# An antibody interface on a *Thermodesulforhabdus norvegica* nucleotidyltransferase domain

The surface covered by the binder centred on exposed, largely hydrophobic β-strands, bordered by loops and by helices rich in charged residues. It belonged to the polymerase beta nucleotidyltransferase domain-containing protein of *Thermodesulforhabdus norvegica*, and the binder was an antibody Fv. All structures and effects on binding were computational judgements from a structure prediction model, not measurements.

Target sequence: MDKERGLQAAIDILKERGAKRIVLFGSTAKGTHGRHSDIDLACEGIPPAQFFKVLGELLFTTGESIDLVDMREVKGTLRRRIEREGVLLYETK

Starting Fv: VH: QVQLQQSGPEDVKPGASVKISCKASGYSISSSNLNFNWVKQSPGKGLEWLAHIRYNGFTDYNPSLKSRATLTVDKSSSTVYLELRSLTSEDSSVYYCARAEVENYVYVMDYWGQGTTVTVSS VL: DIVMTQTPSSLPVSLGDQASISCRSSQSLEKFIGMTLLEWYLQKPGQSPKLLIYKASNRASGVPDRFSGSGSGTDFTLKISRVEAEDLGIYYCFQSVNVPKTFGAGTKLELK

Binder residues are marked heavy or light and numbered sequentially along each chain. Each mutant was made from, and compared with, the current lead, initially the starting Fv.

## CDR-H2 and the target segment from E83 to L88

The heavy N56S + heavy D60G mutant was predicted to bind far worse. Heavy N56 had hydrogen-bonded to the backbone of target E83, and heavy D60 had formed a salt bridge with target R84. Serine has less reach and glycine no charge, so both links may have failed, but the mutant could not be placed reliably.

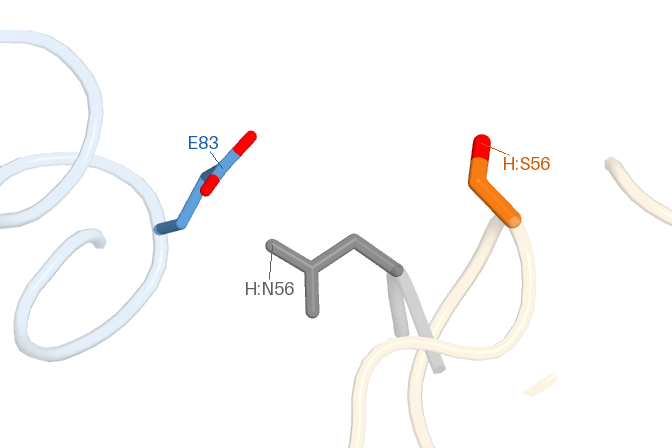
Heavy N56S beside target E83, with the old side chain gray, the new one orange and the target blue. In every panel, a dashed line is a polar contact in that particular model; the text follows the consensus of the predictions, so the two can differ.

Carrying heavy N56G + light K31A, the binder was severely impaired in predicted binding. Glycine removed the amide that had bonded to target E83, whereas light K31 had only grazed target E85. No dependable pose emerged. The lost amide was a plausible cause, although heavy N56 was never mutated alone.

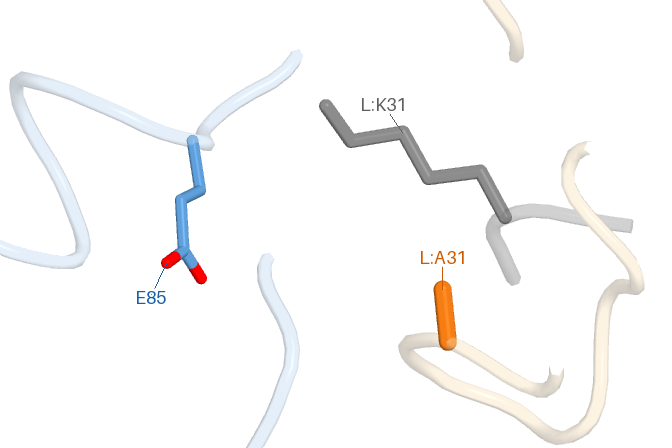
Light K31A beside target E85.

Under heavy V102F + light K31D, the modelled interface became weaker. The original residues had made only marginal contact with target L88 and E85, respectively. A bulky ring might have crowded the strand, or aspartate repelled the glutamate, but the uncertain pose left both possibilities open.

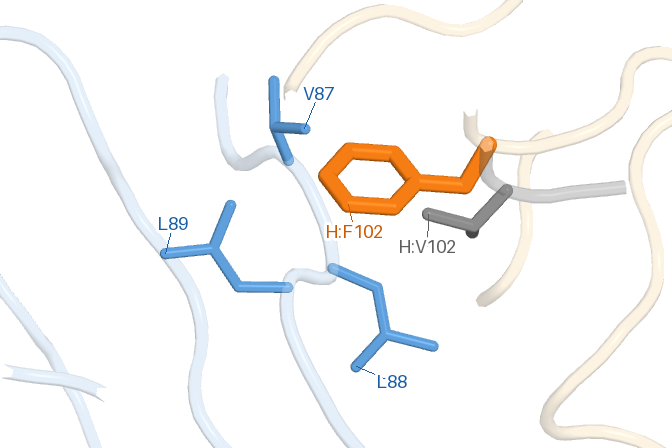
Heavy V102F with target V87, L88 and L89.

Once heavy Y55T was made, the binder was expected to grip far more loosely than the current lead. The tyrosine had lain across target R21, V23 and L88. Threonine was probably too small to cover these strand residues, and no convincing binding mode was found.

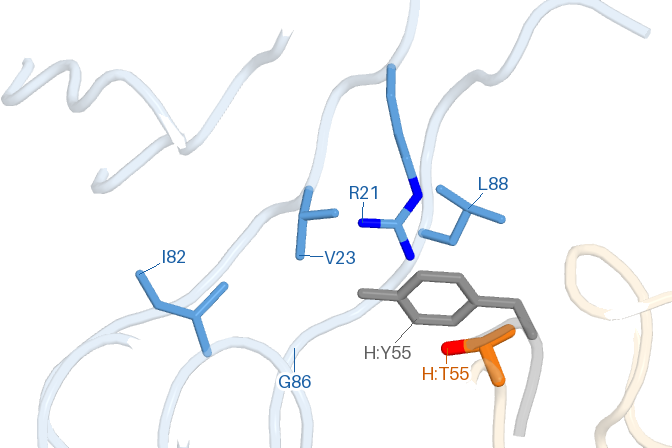
Heavy Y55T with target R21, V23 and L88.

## CDR-L1 and the surface around target L24

Light M35V appeared to impair modelled binding. The flexible methionine had rested against target L24, which a shorter, branched valine may not have reached. The mutant's position was too uncertain to confirm this.

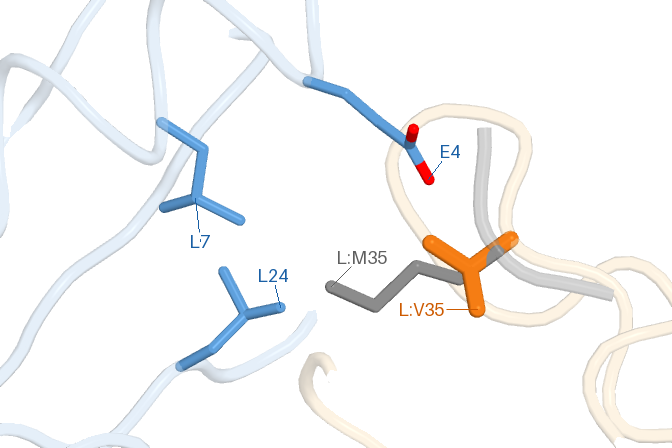
Light M35V, laid onto the earlier pose, with target E4, L7 and L24.

For light F32P, predicted binding was better, and this mutant became the current lead. Phenylalanine had contacted target L24, F25, G26 and V87; proline instead met target S27 as the pose shifted. Light I33 gained packing against target L24 and I39, and heavy V102 against target V87, while heavy S32 left target E91. Proline restricts the backbone, and the benefit may have come from reseating the binder.

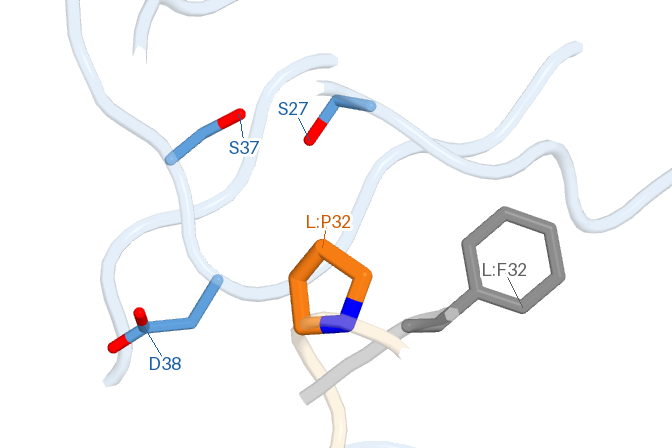
Light F32P, with the old binder laid onto the new pose, near target S27, S37 and D38.

## The heavy loops, the strands and the N-terminal helix

With heavy D110G, computed binding was essentially unchanged, and the mutation was not kept. Neither residue at this CDR-H3 position made a persistent target contact. Light I33 lost its packing against target L24 at no evident cost.

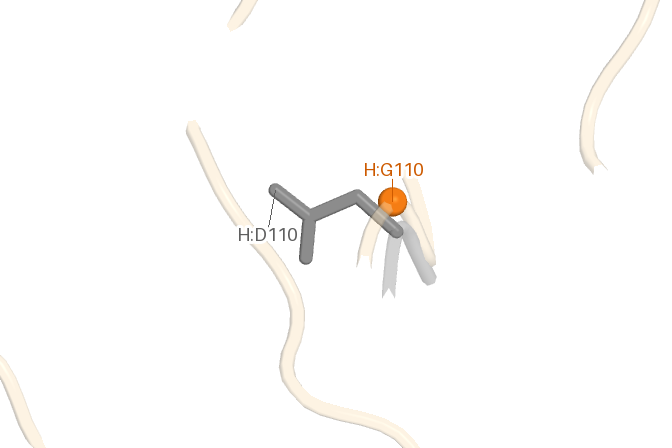
Heavy D110G, with no target residue close enough to draw.

Under heavy Y55H, the predicted interface became much weaker. The tyrosine had still rested on target L88, whereas the mutant had no trustworthy pose. Together with the threonine result, this suggested that the site needed a large hydrophobic face, which the smaller, more polar histidine could not supply.

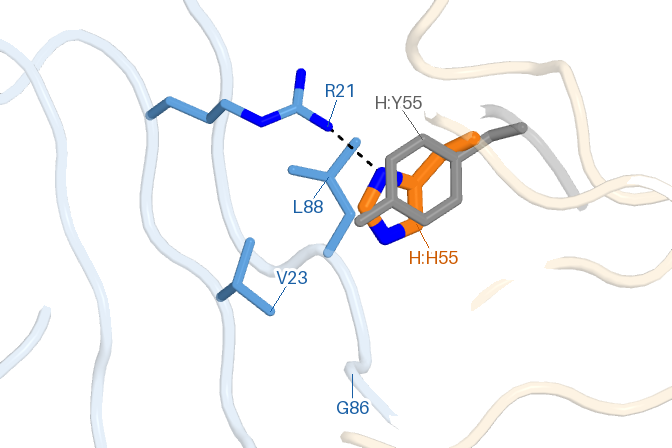
Heavy Y55H with target R21, V23, G86 and L88.

Once heavy Y105F was made, the binder was predicted to grip more tightly, and the mutation was carried forward. Tyrosine had contacted target L7, I11 and L89 and hydrogen-bonded to target Q8. Phenylalanine gave up that bond but kept the packing and extended it to target E4 and Q8, while heavy N33 gained a hydrogen bond to the backbone of target L88. This largely nonpolar patch between helix and strand seemed to suit a ring without a hydroxyl.

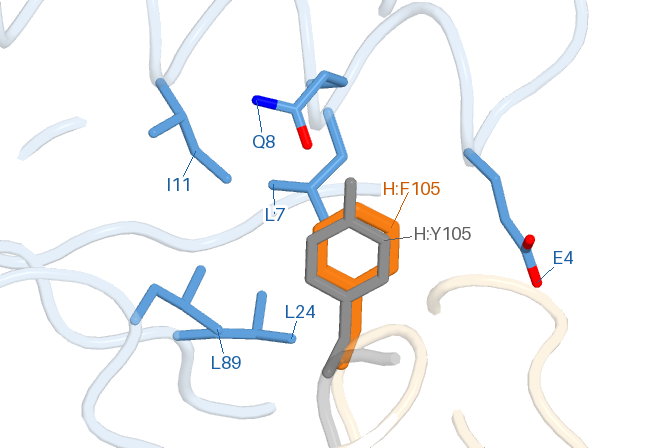
Heavy Y105F among target E4, L7, Q8, I11 and L89.

Heavy Y107F + light M35V appeared to impair computed binding greatly. Heavy Y107 had leaned on target V87 and hydrogen-bonded to the backbone of target L88, a bond that a phenylalanine ring cannot make. Light M35 by then only brushed target E4 and L7. The complex could not be modelled reliably, and since light M35V had been unfavourable before, the missing hydroxyl could not take all the blame.

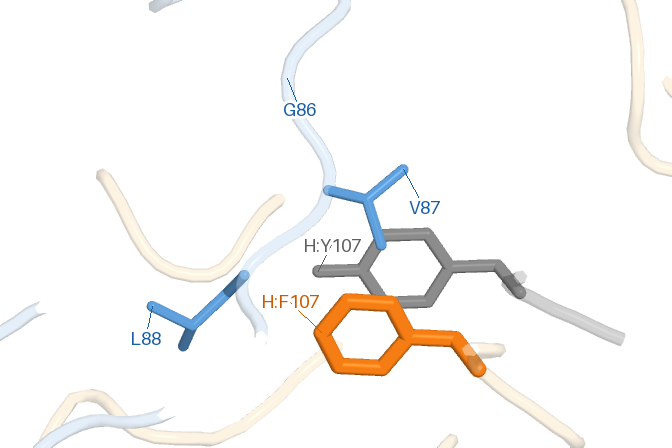
Heavy Y107F with target G86, V87 and L88.

## CDR-L1 and CDR-H2 on either side of the strands

The heavy V102I + light P32N mutant bound far worse in the prediction. Isoleucine preserved the contact with target V87. Asparagine exchanged proline's packing against target S27 for a hydrogen bond to that residue's backbone and contact with target G26. Elsewhere, heavy N33 lost both its bond and its packing with target L88. These modest changes did not clearly explain so large a decline.

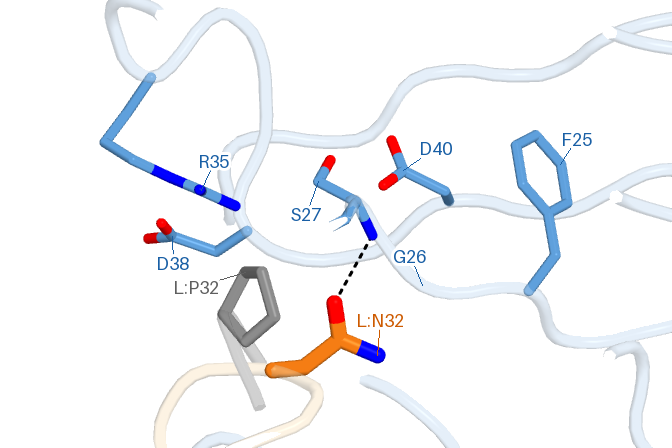
Light P32N near target F25, G26, S27 and D38.

Carrying heavy F58Y, the binder was about unchanged in predicted binding, so the current lead stayed. The ring still lay against target E83 and R84, and the hydroxyl added a hydrogen bond to the glutamate. That bond perhaps only replaced bonds to water.

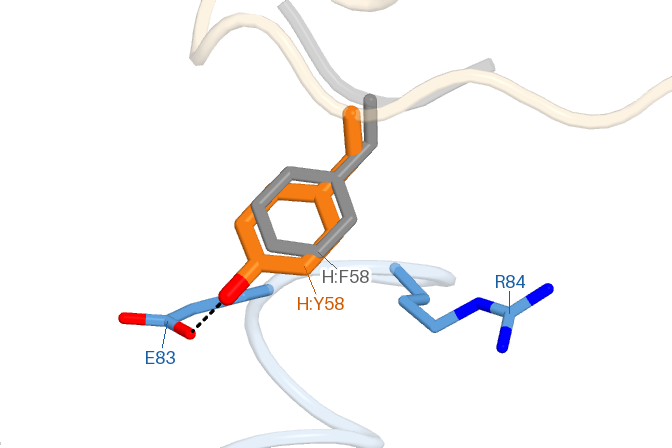
Heavy F58Y with target E83 and R84.

Under heavy I29F + light P32Y, the modelled interface became stronger, and both mutations entered the current lead. Heavy position 29 had no stable target contact before or after. Whereas proline had met target S27, light Y32 covered target L24, F25 and V87, much like the original phenylalanine, and also hydrogen-bonded to the backbone of target E85.

Nearby, light K31 formed a salt bridge with target E85. Heavy S31 gained a hydrogen bond to target E91, and heavy Y55 regained target R21. In exchange, heavy N33 lost its contacts with target L88, and heavy T59 its backbone bond to target R84. Tyrosine's combination of packing and polar bonding offered a plausible explanation, but an indirect contribution from heavy F29 could not be excluded.

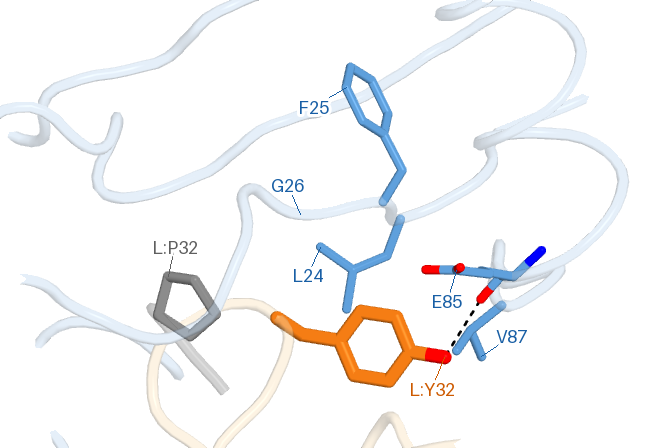
Light P32Y, with the old binder laid onto the new pose, near target L24, F25, E85 and V87.

Once light I33P was made, the expected grip was looser than that of the current lead. Isoleucine had reached target K3, E4, L7 and I39; proline lay against target S27 and D38 instead, and light Y32 lost its bond to target E85. Leaving the helix and losing that bond apparently outweighed new hydrogen bonds from heavy T59 to target R84 and heavy N104 to target E4, and new packing of light Y32 against target G26.

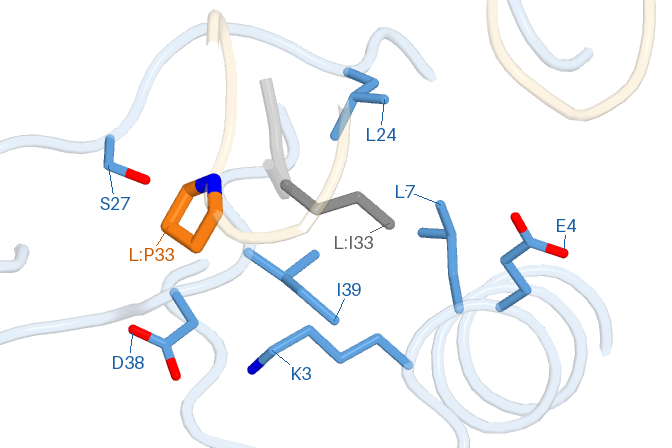
Light I33P with target K3, E4, L7, S27, D38 and I39.

## The heavy chain along the target backbone

Heavy S32K + heavy R54D appeared to impair predicted binding severely. Heavy position 32 stayed peripheral, skimming target L88 and E91 and, as lysine, also target K93. Heavy R54 had hydrogen-bonded to the backbone of target E83, R84 and G86 and pressed against target R84 and E85, whereas aspartate scarcely reached target E83 and R84. Arginine can donate bonds to the carbonyls at a helix end and aspartate cannot, making this mutation the likelier cause, though it was not isolated.

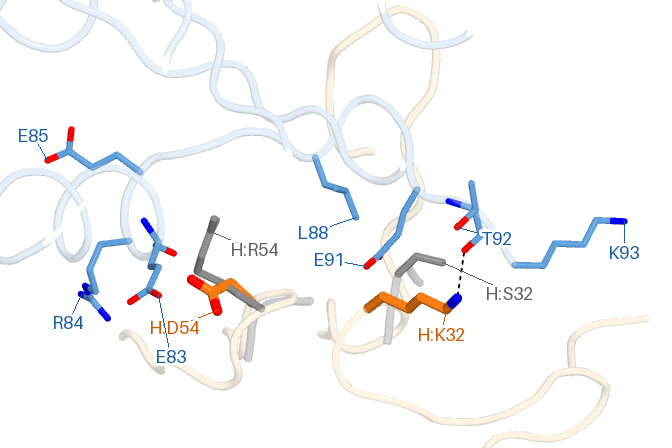
Heavy S32K + heavy R54D with target E83, R84, E85, L88, E91 and K93.

For heavy Y107K, computed binding was far worse. Flexible, charged lysine was probably a poor substitute for a ring that had covered target V87 and held its hydroxyl to the backbone of target L88. No reliable pose was obtained.

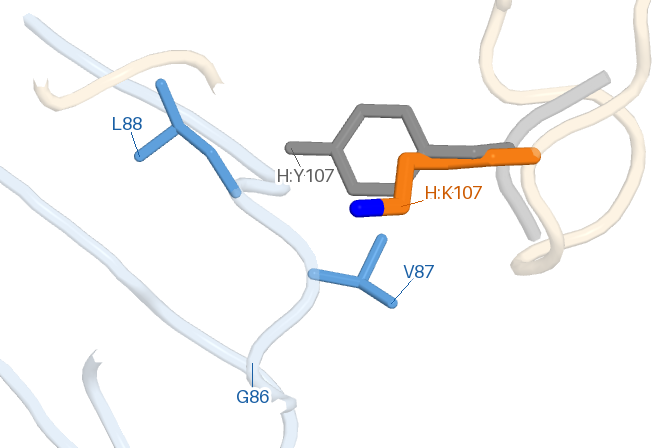
Heavy Y107K with target G86, V87 and L88.

Carrying heavy Y107L, the binder was impaired in modelled binding. Leucine only grazed target V87 and could not replace the hydrogen bond to target L88. Heavy Y55 also lost target R21, and heavy V102 lost target V87, suggesting that hydrophobicity alone was insufficient here.

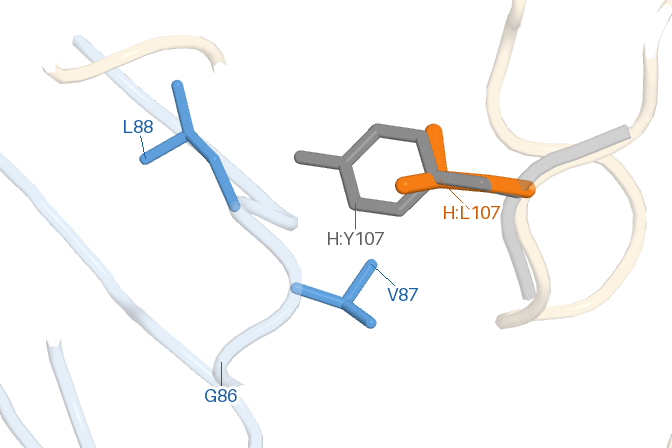
Heavy Y107L with target G86, V87 and L88.

## The interface as a whole

The best design differed from the start by heavy I29F + heavy Y105F + light F32Y, the last reached by way of proline. It was predicted to bind far better than the starting Fv, through a confidently modelled interface.

Final Fv: VH: QVQLQQSGPEDVKPGASVKISCKASGYSFSSSNLNFNWVKQSPGKGLEWLAHIRYNGFTDYNPSLKSRATLTVDKSSSTVYLELRSLTSEDSSVYYCARAEVENFVYVMDYWGQGTTVTVSS VL: DIVMTQTPSSLPVSLGDQASISCRSSQSLEKYIGMTLLEWYLQKPGQSPKLLIYKASNRASGVPDRFSGSGSGTDFTLKISRVEAEDLGIYYCFQSVNVPKTFGAGTKLELK

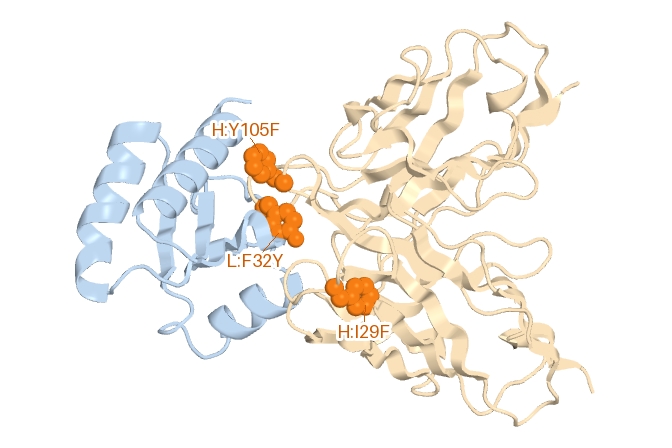
The final complex, with the target pale blue, the binder pale orange and side chains that differ from the start as orange spheres.

The predictions favoured aromatic cover of the target's hydrophobic strands: tyrosine at heavy 55 against target R21 and L88, and phenylalanine at heavy 105 against target L7, I11 and L89. Tyrosine seemed to suit heavy 107 and light 32, where it could both cover target V87 and bond to the target backbone. Isoleucine at light 33 reached the N-terminal helix. Around target E83 to G86, the favoured design kept the hydrogen-bond donors heavy R54 and N56, either tested ring at heavy 58, and the acidic heavy D60 opposite target R84.

The predictions disfavoured smaller residues at heavy 55, lysine or leucine at heavy 107, proline at light 33 and valine at light 35. On the evidence of paired mutations only, they also argued against asparagine at light 32 and against stripping CDR-H2 of its donors or its salt bridge.